Substitutions in a small helical binder for the repressor CtsR

The target is the transcriptional regulator CtsR from Bacillota bacterium, a repressor of bacterial heat-shock genes; the chain shown may be one domain of it.

Target sequence: MTLADIIEQYLRTLVEESDSTTVEIIRSNVAEHFSCVPSQINYVLTTRFTPERGFLVESRRGGGGHVRITRLQFADKTTHWSDQILRALPTKIDMDSALHICDRLVDEEVITLRERAIMQAVLGRGTQELPPAVRDEVRAMLLRHMIISLLSSEAEE
Starting binder sequence: MMTRKEFIEELKKLLSRLHDVLTEYRKIEKKGGENKEAELEELEKELPKIADDIFELVKEYLKDN

Predicted complex (target, then binder):
């Protein structure tokens, strides 16, 4: 178990035990608690608390390293969680992260397994052997577009 | 040489095709019917073609830019 894993578990516990979907932390306070540098906290936030894992992380302006962690609610009967995930989608995404988002959508019954399979095929074929930076950008664009298309058909009443 | 404007316009057309296929796919999937499987399979053939076209469009744009 790494220091990053320990910090992740601590932050997950804070969010899970909150009555609110949102928790605010100060990076320097967390870093002090674990006797590490604030950049280690940034590493955990950027790699472990991502939209595809069900989180939105927002940095607050000003010194002091205030960060807001929001747990995304996929089971919302309205389109509000879809707005949250779409707003939080990065402009570049690797394949593993994209597939984690798709898996979350299946778990929340937003898409079917069959739809998940065709999304994976489009993400793969549309990016193929493009240069890495462009590949991740095209992948993020495709993922965003497909989510919008599928959610739009949900709201067609 | 493809301009950025021309690239965006062609990309929008391909994304519109992708949108149309996905919305029809979900519509058939939820509605069901006697021909559901055959109709879904036909749309599943279209998705790789659209993805390939998007890949080729991006590749063509990158050649000159």
């Amino acid at each position: 178990m790494t220091l990053a894993d320990i910090i992740e578990q601590y932050l997950r516990t804070l969010v899970e035990e909150s009555d609110s979907t949102t928790v605010e932390i100060i990076r320097s306070n967390v870093a002090e608690h674990f006797s590490c540098v604030p950049s280690q906290i940034n590493y955990v936030l950027t790699t472990r608390f991502t939209p595809e894992r069900g989180f939105l992380v927002e940095s607050r302006r000003g010194g002091g390293g205030h960060v807001r962690i929001t747990r995304l609610q996929f089971a919302d009967k309205t389109t509000h969680w879809s707005d949250q995930i779409l707003r939080a989608l990065p402009t570049k995404i690797d394949m593993d992260s994209a597939l984690h988002i798709c898996d979350r959508l299946v778990d929340e019954e937003v898409i079917t397994l069959r739809e998940r399979a065709i999304m994976q095929a489009v993400l793969g074929r549309g990016t193929q052997e493009l240069p890495p930076a462009v590949r991740d950008e095209v992948r993020a664009m495709l993922l965003r577009h497909m989510i919008i298309s599928l959610l739009s058909s949900e709201a067609e009443e | 040489m493809m301009t950025r404007k021309e690239f965006i316009e062609e990309l929008k057309k391909l994304l519109s095709r992708l949108h149309d296929v996905l919305t029809e796919y979900r519509k058939i999937e939820k509605k069901g019917g006697e021909n559901k499987e055959a109709e879904l399979e036909e749309l599943e053939k279209e998705l790789p073609k659209i993805a390939d076209d998007i890949f080729e469009l991006v590749k063509e744009y990158l050649k000159d830019n």

Q: How is binding judged here?
A: By computation only. A structure prediction model supplies every pose and every ranking below, and no assay has measured any of it.

Q: Where does the starting binder sit?
A: It lies against the helices and loops in the target's second half, from V110 to E156, with two helices of its own. On helix 1, L11, L15, L18 and L22 cover M141, H145, M146 and S149, while R26 and K30 meet the acids E115 and E154. On helix 2, E37 and E44 pair with the target's R114 and D52 pairs with R125. Further along, F55, V58 and L62 rest on a greasy patch that includes L130, P131, V134 and V138.

1. Q: The first candidate carries L40I and K59L, both on helix 2. In the starting design, L40 packs against the target's R114, and K59 only grazes L130. For binding to the target, is the double variant an upgrade or a downgrade?
A: A downgrade, by prediction, so the starting design remains the running best. I40 has little contact left with R114, and L59 merely brushes L130 and P131. On helix 1, Y25 loses its hydrogen bond to R114 and E29 loses its bond to T112. The two substitutions arrive together, so neither can be blamed alone.

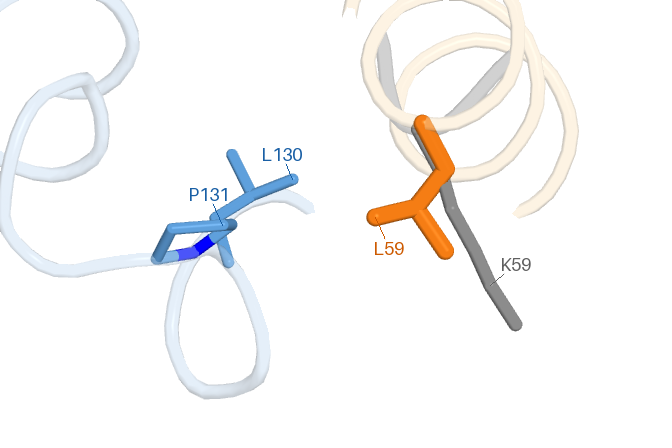
Close-up of K59L, with the old side chain in gray, the new one in orange and the target's L130 and P131 in blue. These views use one predicted model apiece and draw its polar contacts as dashes; the description keeps to bonds found in a majority of the models.

2. Q: This candidate combines Y25W on helix 1 with L47V on helix 2. Y25 hydrogen-bonds to the target's R114 and packs on R114, E115 and I118; L47 packs on I118 and V122. How does binding shift, if at all?
A: It is predicted to shift sharply downward, and the running best stays. W25 still covers the same three residues, but the hydrogen bond to R114 is gone. V47 keeps I118 and loses V122, as its shorter side chain might suggest. The share of each substitution is unknown.

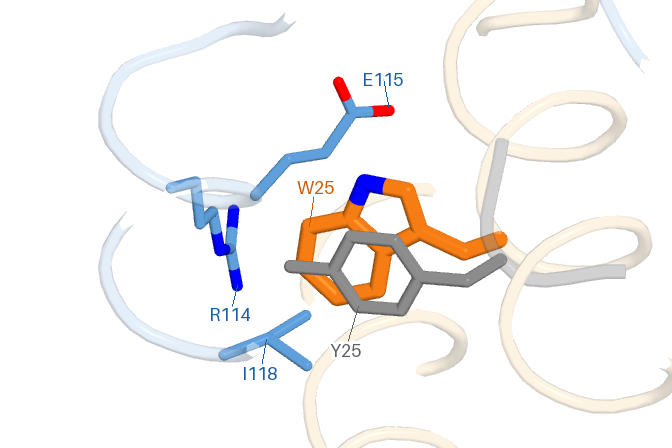
Close-up of Y25W, with the target's R114, E115 and I118.

3. Q: Here L40I stands alone. L40 packs on the target's R114 from helix 2. How does this variant bind the target compared with the running best?
A: Much more weakly, according to the model, so L40 is kept. I40 hardly meets R114, and the hydrogen bonds from Y25 to R114 and from E29 to T112 disappear. Leucine and isoleucine are equally greasy, so the likely issue is shape: isoleucine branches closer to the backbone. With no partner substitution, the loss belongs to L40I.

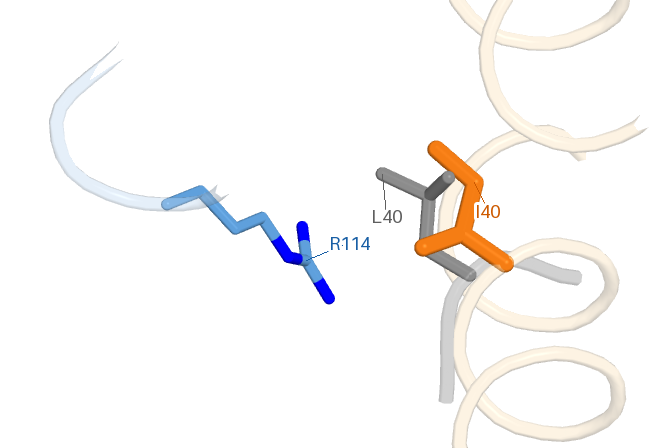
Close-up of L40I, with the target's R114.

4. Q: The next candidate is R26F, on helix 1. R26 forms salt bridges with the target's E115 and E154, its side chain hydrogen-bonds to the backbone of V110 and L150, and it packs on L150 and S153. Is the variant a stronger or a weaker candidate for binding?
A: Far weaker, the prediction says, and R26 stays. The model settles on no reliable placement for this variant, so there are no new contacts to read. Phenylalanine has no charge to offer E115 and E154, which probably accounts for much of the loss.

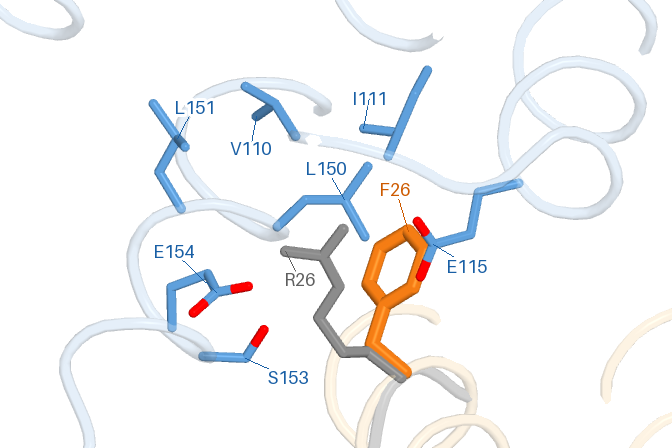
Close-up of R26F laid onto the earlier design's pose, with the target's V110, I111, E115, L150, L151, S153 and E154.

5. Q: R26Y changes the same arginine, with its salt bridges to the target's E115 and E154 and its bonds to the backbone of V110 and L150. Tyrosine is aromatic too, but carries a hydroxyl. Should one expect a boost in binding?
A: No, a steep decline is predicted, and the running best is unchanged. Again the model gives no trustworthy pose. The hydroxyl is polar but uncharged, so it probably cannot stand in for arginine between two acids.

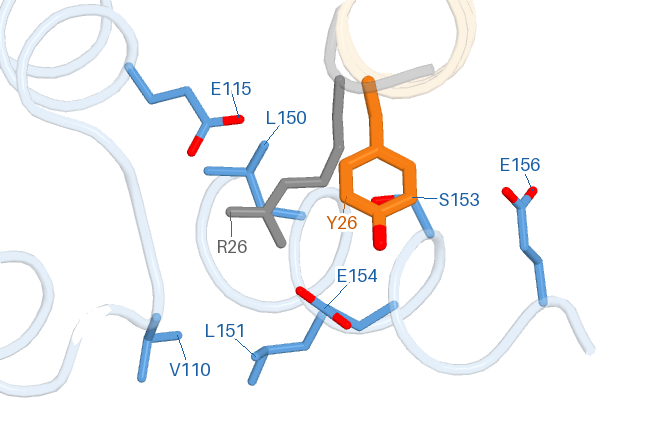
Close-up of R26Y laid onto the earlier design's pose, with the target's V110, E115, L150, L151, S153, E154 and E156.

6. Q: V58Q falls on helix 2, where V58 packs on the target's L130 and V138. Is this variant an upgrade or a downgrade?
A: A severe downgrade, by prediction, so V58 remains. Yet Q58 gains contacts: its side chain hydrogen-bonds to the backbone of R125, G126, E129 and L130, and it packs on T127, E129 and L130. Elsewhere, L15 trades M141 for L142, L47 loses V122 and P48 loses R125. The contacts do not settle the matter; glutamine's greater length may disturb the fit nearby.

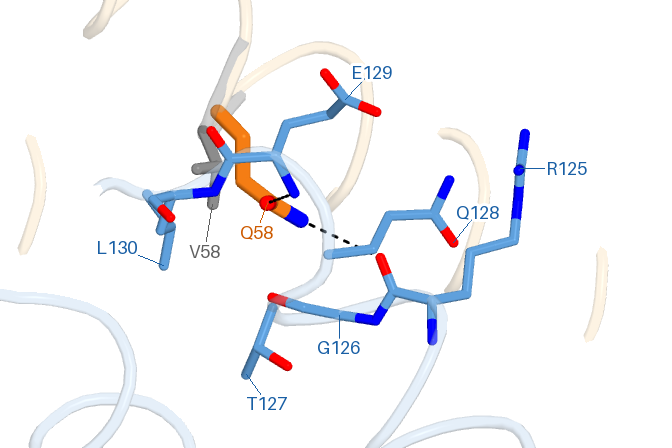
Close-up of V58Q, with the target's R125, G126, T127, Q128, E129 and L130.

7. Q: V58T puts a threonine at the same position, in place of the valine that packs on the target's L130 and V138. How does binding shift, if at all?
A: It is predicted to shift upward, and T58 is carried forward into the new running best. T58 still packs on L130 but no longer on V138, and L47 gives up V122. Contacts are lost rather than gained, so they do not explain the improvement. Threonine is close to valine in size, which may be why the site accepts it.

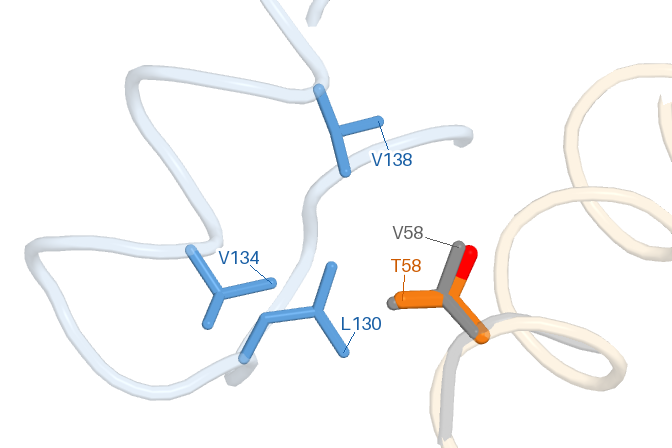
Close-up of V58T, with the target's L130, V134 and V138.

8. Q: This candidate pairs T23E on helix 1 with F55Y on helix 2. T23 packs on the target's S153; F55 packs on G126, Q128 and L130. How does it bind compared with the running best?
A: More weakly, the model predicts, so neither substitution is kept. Y55 holds its old contacts and adds T127 and E129. E23 still packs on S153 but now lies near the target's E156, and repulsion between two negative charges is a plausible cost. The pair is not separated, so this stays a suspicion.

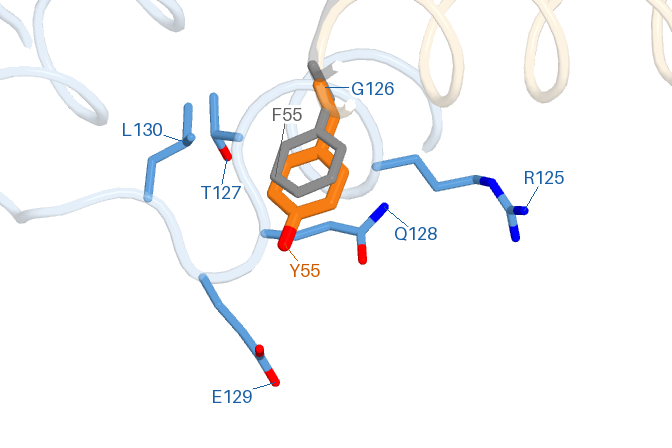
Close-up of F55Y, with the target's R125, G126, T127, Q128, E129 and L130.

9. Q: L11E on helix 1 and L47M on helix 2 come together here. L11 packs on the target's M141, and L47 packs on I118. Is the result a stronger or a weaker candidate?
A: Much weaker, it is predicted, and the running best holds. The whole pose moves. E11 leaves M141 and just skims V122, while M47 has only slight contact with M141. L22 and T23 lose their packing on S149 and S153. A charged side chain in place of a greasy one at position 11 is a likely contributor, though L47M may matter as well.

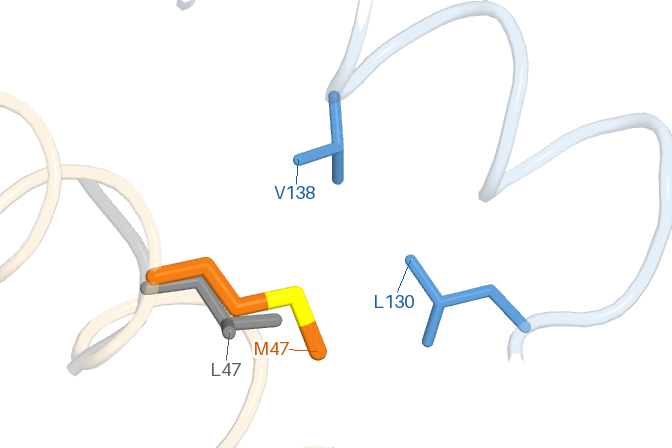
Close-up of L47M, with the target's L130 and V138.

10. Q: Y25R and R26A alter neighbors on helix 1. Y25 hydrogen-bonds to the target's R114 and packs on R114, E115 and I118; R26 bridges to E115 and E154 and bonds to the backbone of V110 and L150. Should one expect a boost?
A: No, a large decline is predicted, and both original residues stay. R25 gains a salt bridge with E115 but sits close to the like-charged R114. A26 does little more than brush S153, being too short and uncharged to replace arginine's bonds. The separate costs cannot be divided.

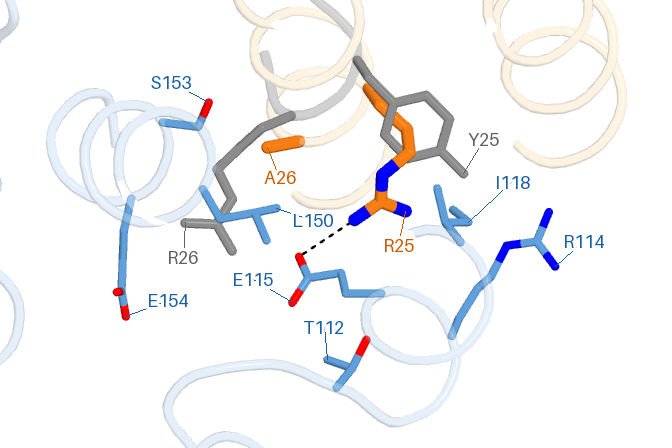
Close-up of Y25R and R26A, with the target's T112, R114, E115, I118, L150, S153 and E154.

11. Q: L15K and T23V both lie on helix 1. L15 packs on the target's M141 and H145, and its backbone hydrogen-bonds to H145; T23 packs on S153. Is the pair an upgrade or a downgrade?
A: An upgrade, by prediction, and both substitutions join the running best. K15 keeps the packing and the backbone bond, V23 keeps S153, and F55 adds T127. So small a change in contacts explains little. Lysine's long carbon chain can plausibly cover what leucine covered, but which substitution helps is unresolved.

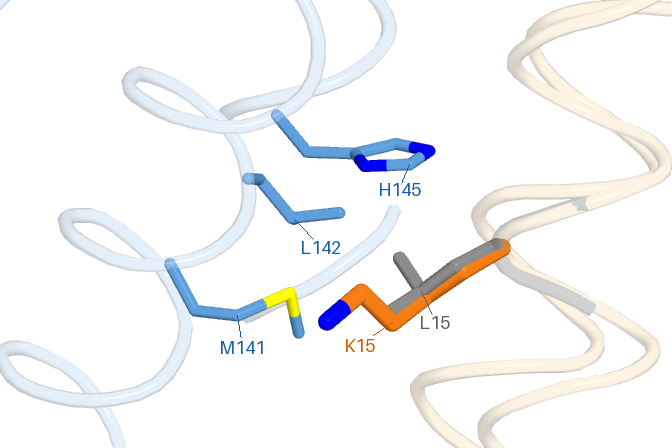
Close-up of L15K, with the target's M141, L142 and H145.

12. Q: Y25I on helix 1 is joined by L40W on helix 2. Y25 hydrogen-bonds to the target's R114 and packs on R114, E115 and I118; L40 packs on R114. How does binding shift, if at all?
A: Downward, the model predicts, so Y25 and L40 are retained. W40 packs on R114 and also reaches I118, and K30 gains a salt bridge with E154. But I25 has no lasting contact with the target, and E29 loses T112. Isoleucine cannot make tyrosine's hydrogen bond, a likely part of the loss, though the effects are not isolated.

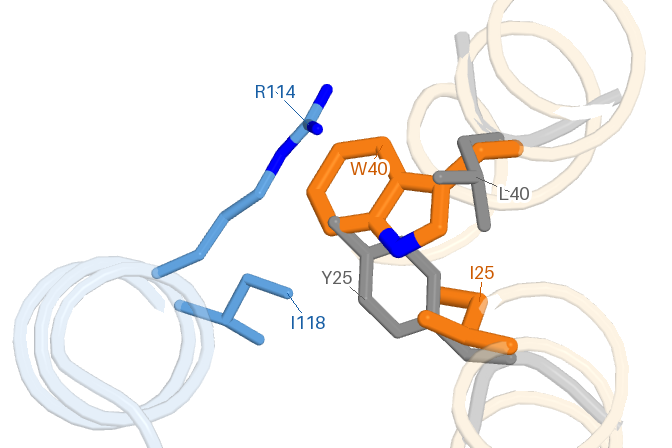
Close-up of Y25I and L40W, with the target's R114 and I118.

13. Q: S16A is on helix 1, where S16 has no lasting contact with the target. How does this variant bind compared with the running best?
A: About equally well, by prediction, and the running best keeps S16. A16 does not touch the target either. K30 gains a salt bridge with E154 while R26 loses its packing on S153. A position away from the interface probably has little direct influence.

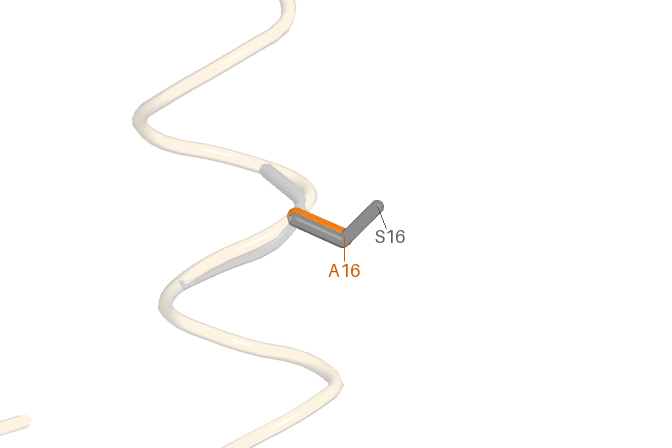
Close-up of S16A; no target residue is close enough to be drawn.

14. Q: K31H on helix 1 accompanies F55L on helix 2. K31 has no steady target contact; F55 packs on the target's G126, T127, Q128 and L130. Is this a stronger or a weaker candidate?
A: Neither; it is predicted to be roughly equivalent, and the running best is not replaced. L55 touches the same four residues, and H31 touches none. K59 gains a salt bridge with E129, while D52 loses its hydrogen bond to Q128. Leucine, also greasy, seems able to cover this patch, unless the two substitutions offset each other.

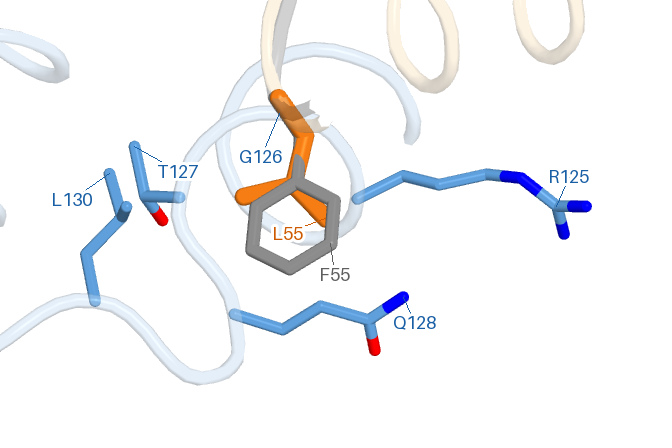
Close-up of F55L, with the target's R125, G126, T127, Q128 and L130.

15. Q: K27R and K31H are both on helix 1, and neither lysine has a lasting contact with the target. Should one expect a boost?
A: No, little change is predicted, so both lysines stay. R27 remains clear of the target, and H31 comes only marginally near E157. With so little contact before or after, a near-neutral result is unsurprising.

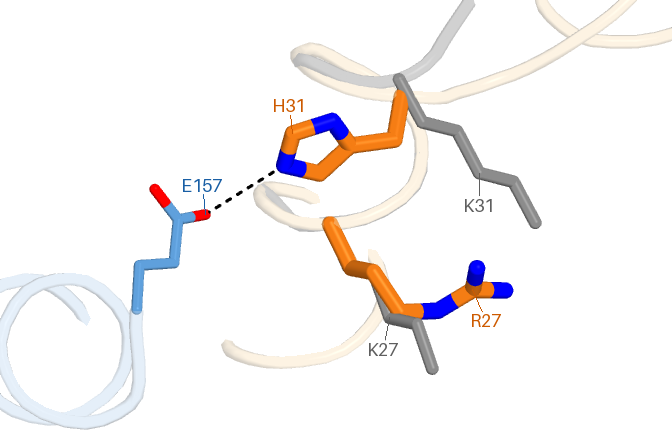
Close-up of K27R and K31H, with the target's E157.

16. Q: M1H changes the loop residue at the binder's start, which has no steady target contact. Is it an upgrade or a downgrade?
A: Neither; the prediction is a sideways move, and M1 stays. H1 makes no lasting contact either, which probably explains the small effect.

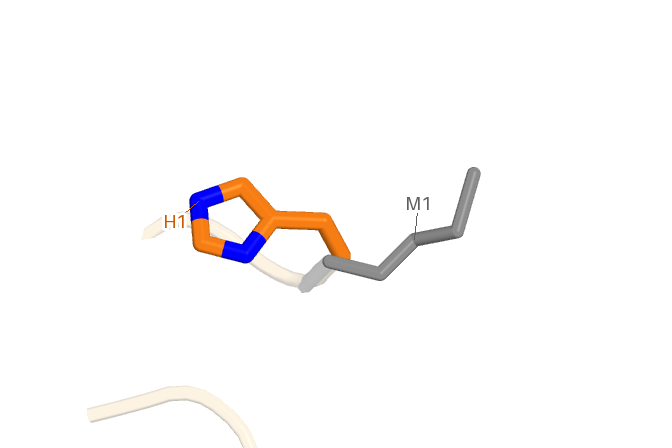
Close-up of M1H; no target residue is close enough to be drawn.

17. Q: L22A on helix 1 comes with L62V on helix 2. L22 packs on the target's M146, S149 and L150; L62 packs on P131 and V134. How does binding shift, if at all?
A: Far downward, by prediction, and both leucines remain. The model finds no dependable pose, so the new contacts cannot be read. Both substitutions trim greasy side chains, alanine most severely, and lost packing is the likely cause. Their shares are unknown.

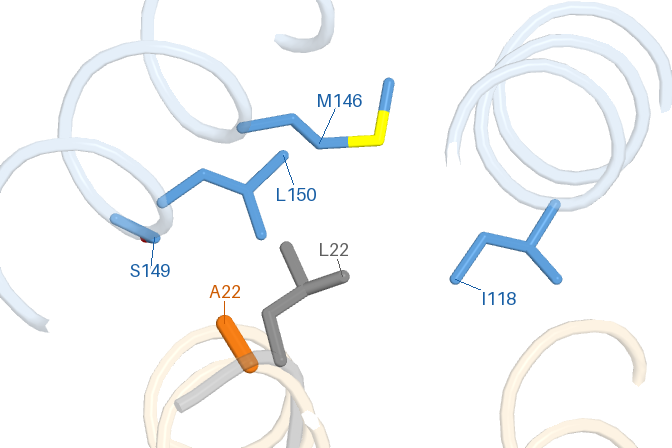
Close-up of L22A laid onto the earlier design's pose, with the target's M146, S149, L150 and I118.

Q: Which design stands at the end?
A: The one carrying V58T, L15K and T23V. It is predicted to bind far better than the starting design, and its interface is modelled with confidence.

Final binder sequence: MMTRKEFIEELKKLKSRLHDVLVEYRKIEKKGGENKEAELEELEKELPKIADDIFELTKEYLKDN

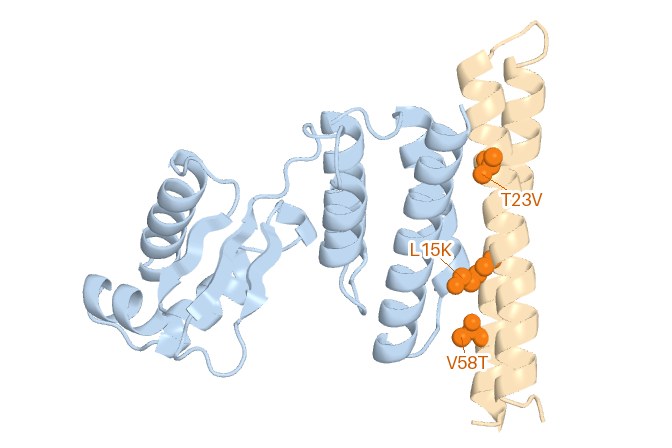
The whole final complex, with the target in pale blue, the binder in pale orange and the side chains that differ from the start as orange spheres.

Q: What does this target want from a binder?
A: The predictions favor an arginine at position 26, facing the target's E115 and E154: both aromatic replacements fail on their own, and alanine fails alongside Y25R. They favor leucine at 40 against R114, since isoleucine alone is costly. Tyrosine at 25 looks valuable for its bond to R114, although each replacement there comes with a second substitution.

At position 58, a compact side chain is favored: threonine improves on valine, and the longer glutamine does badly. Greasy residues look right at 11, 22, 47 and 62, though the evidence comes only from paired substitutions. Position 55 also suits a greasy side chain, with leucine apparently tolerated. Lysine at 15 and valine at 23 are favored as a pair.

What to avoid, on these predictions, is removing the charge at 26 or changing the shape at 40. Adding an acid at 23, near the target's E156, is also suspect. Positions 1, 16, 27 and 31 seem to matter little. The acids E37, E44 and D52, which pair with R114 and R125, are never varied, so their importance is inferred from contacts alone.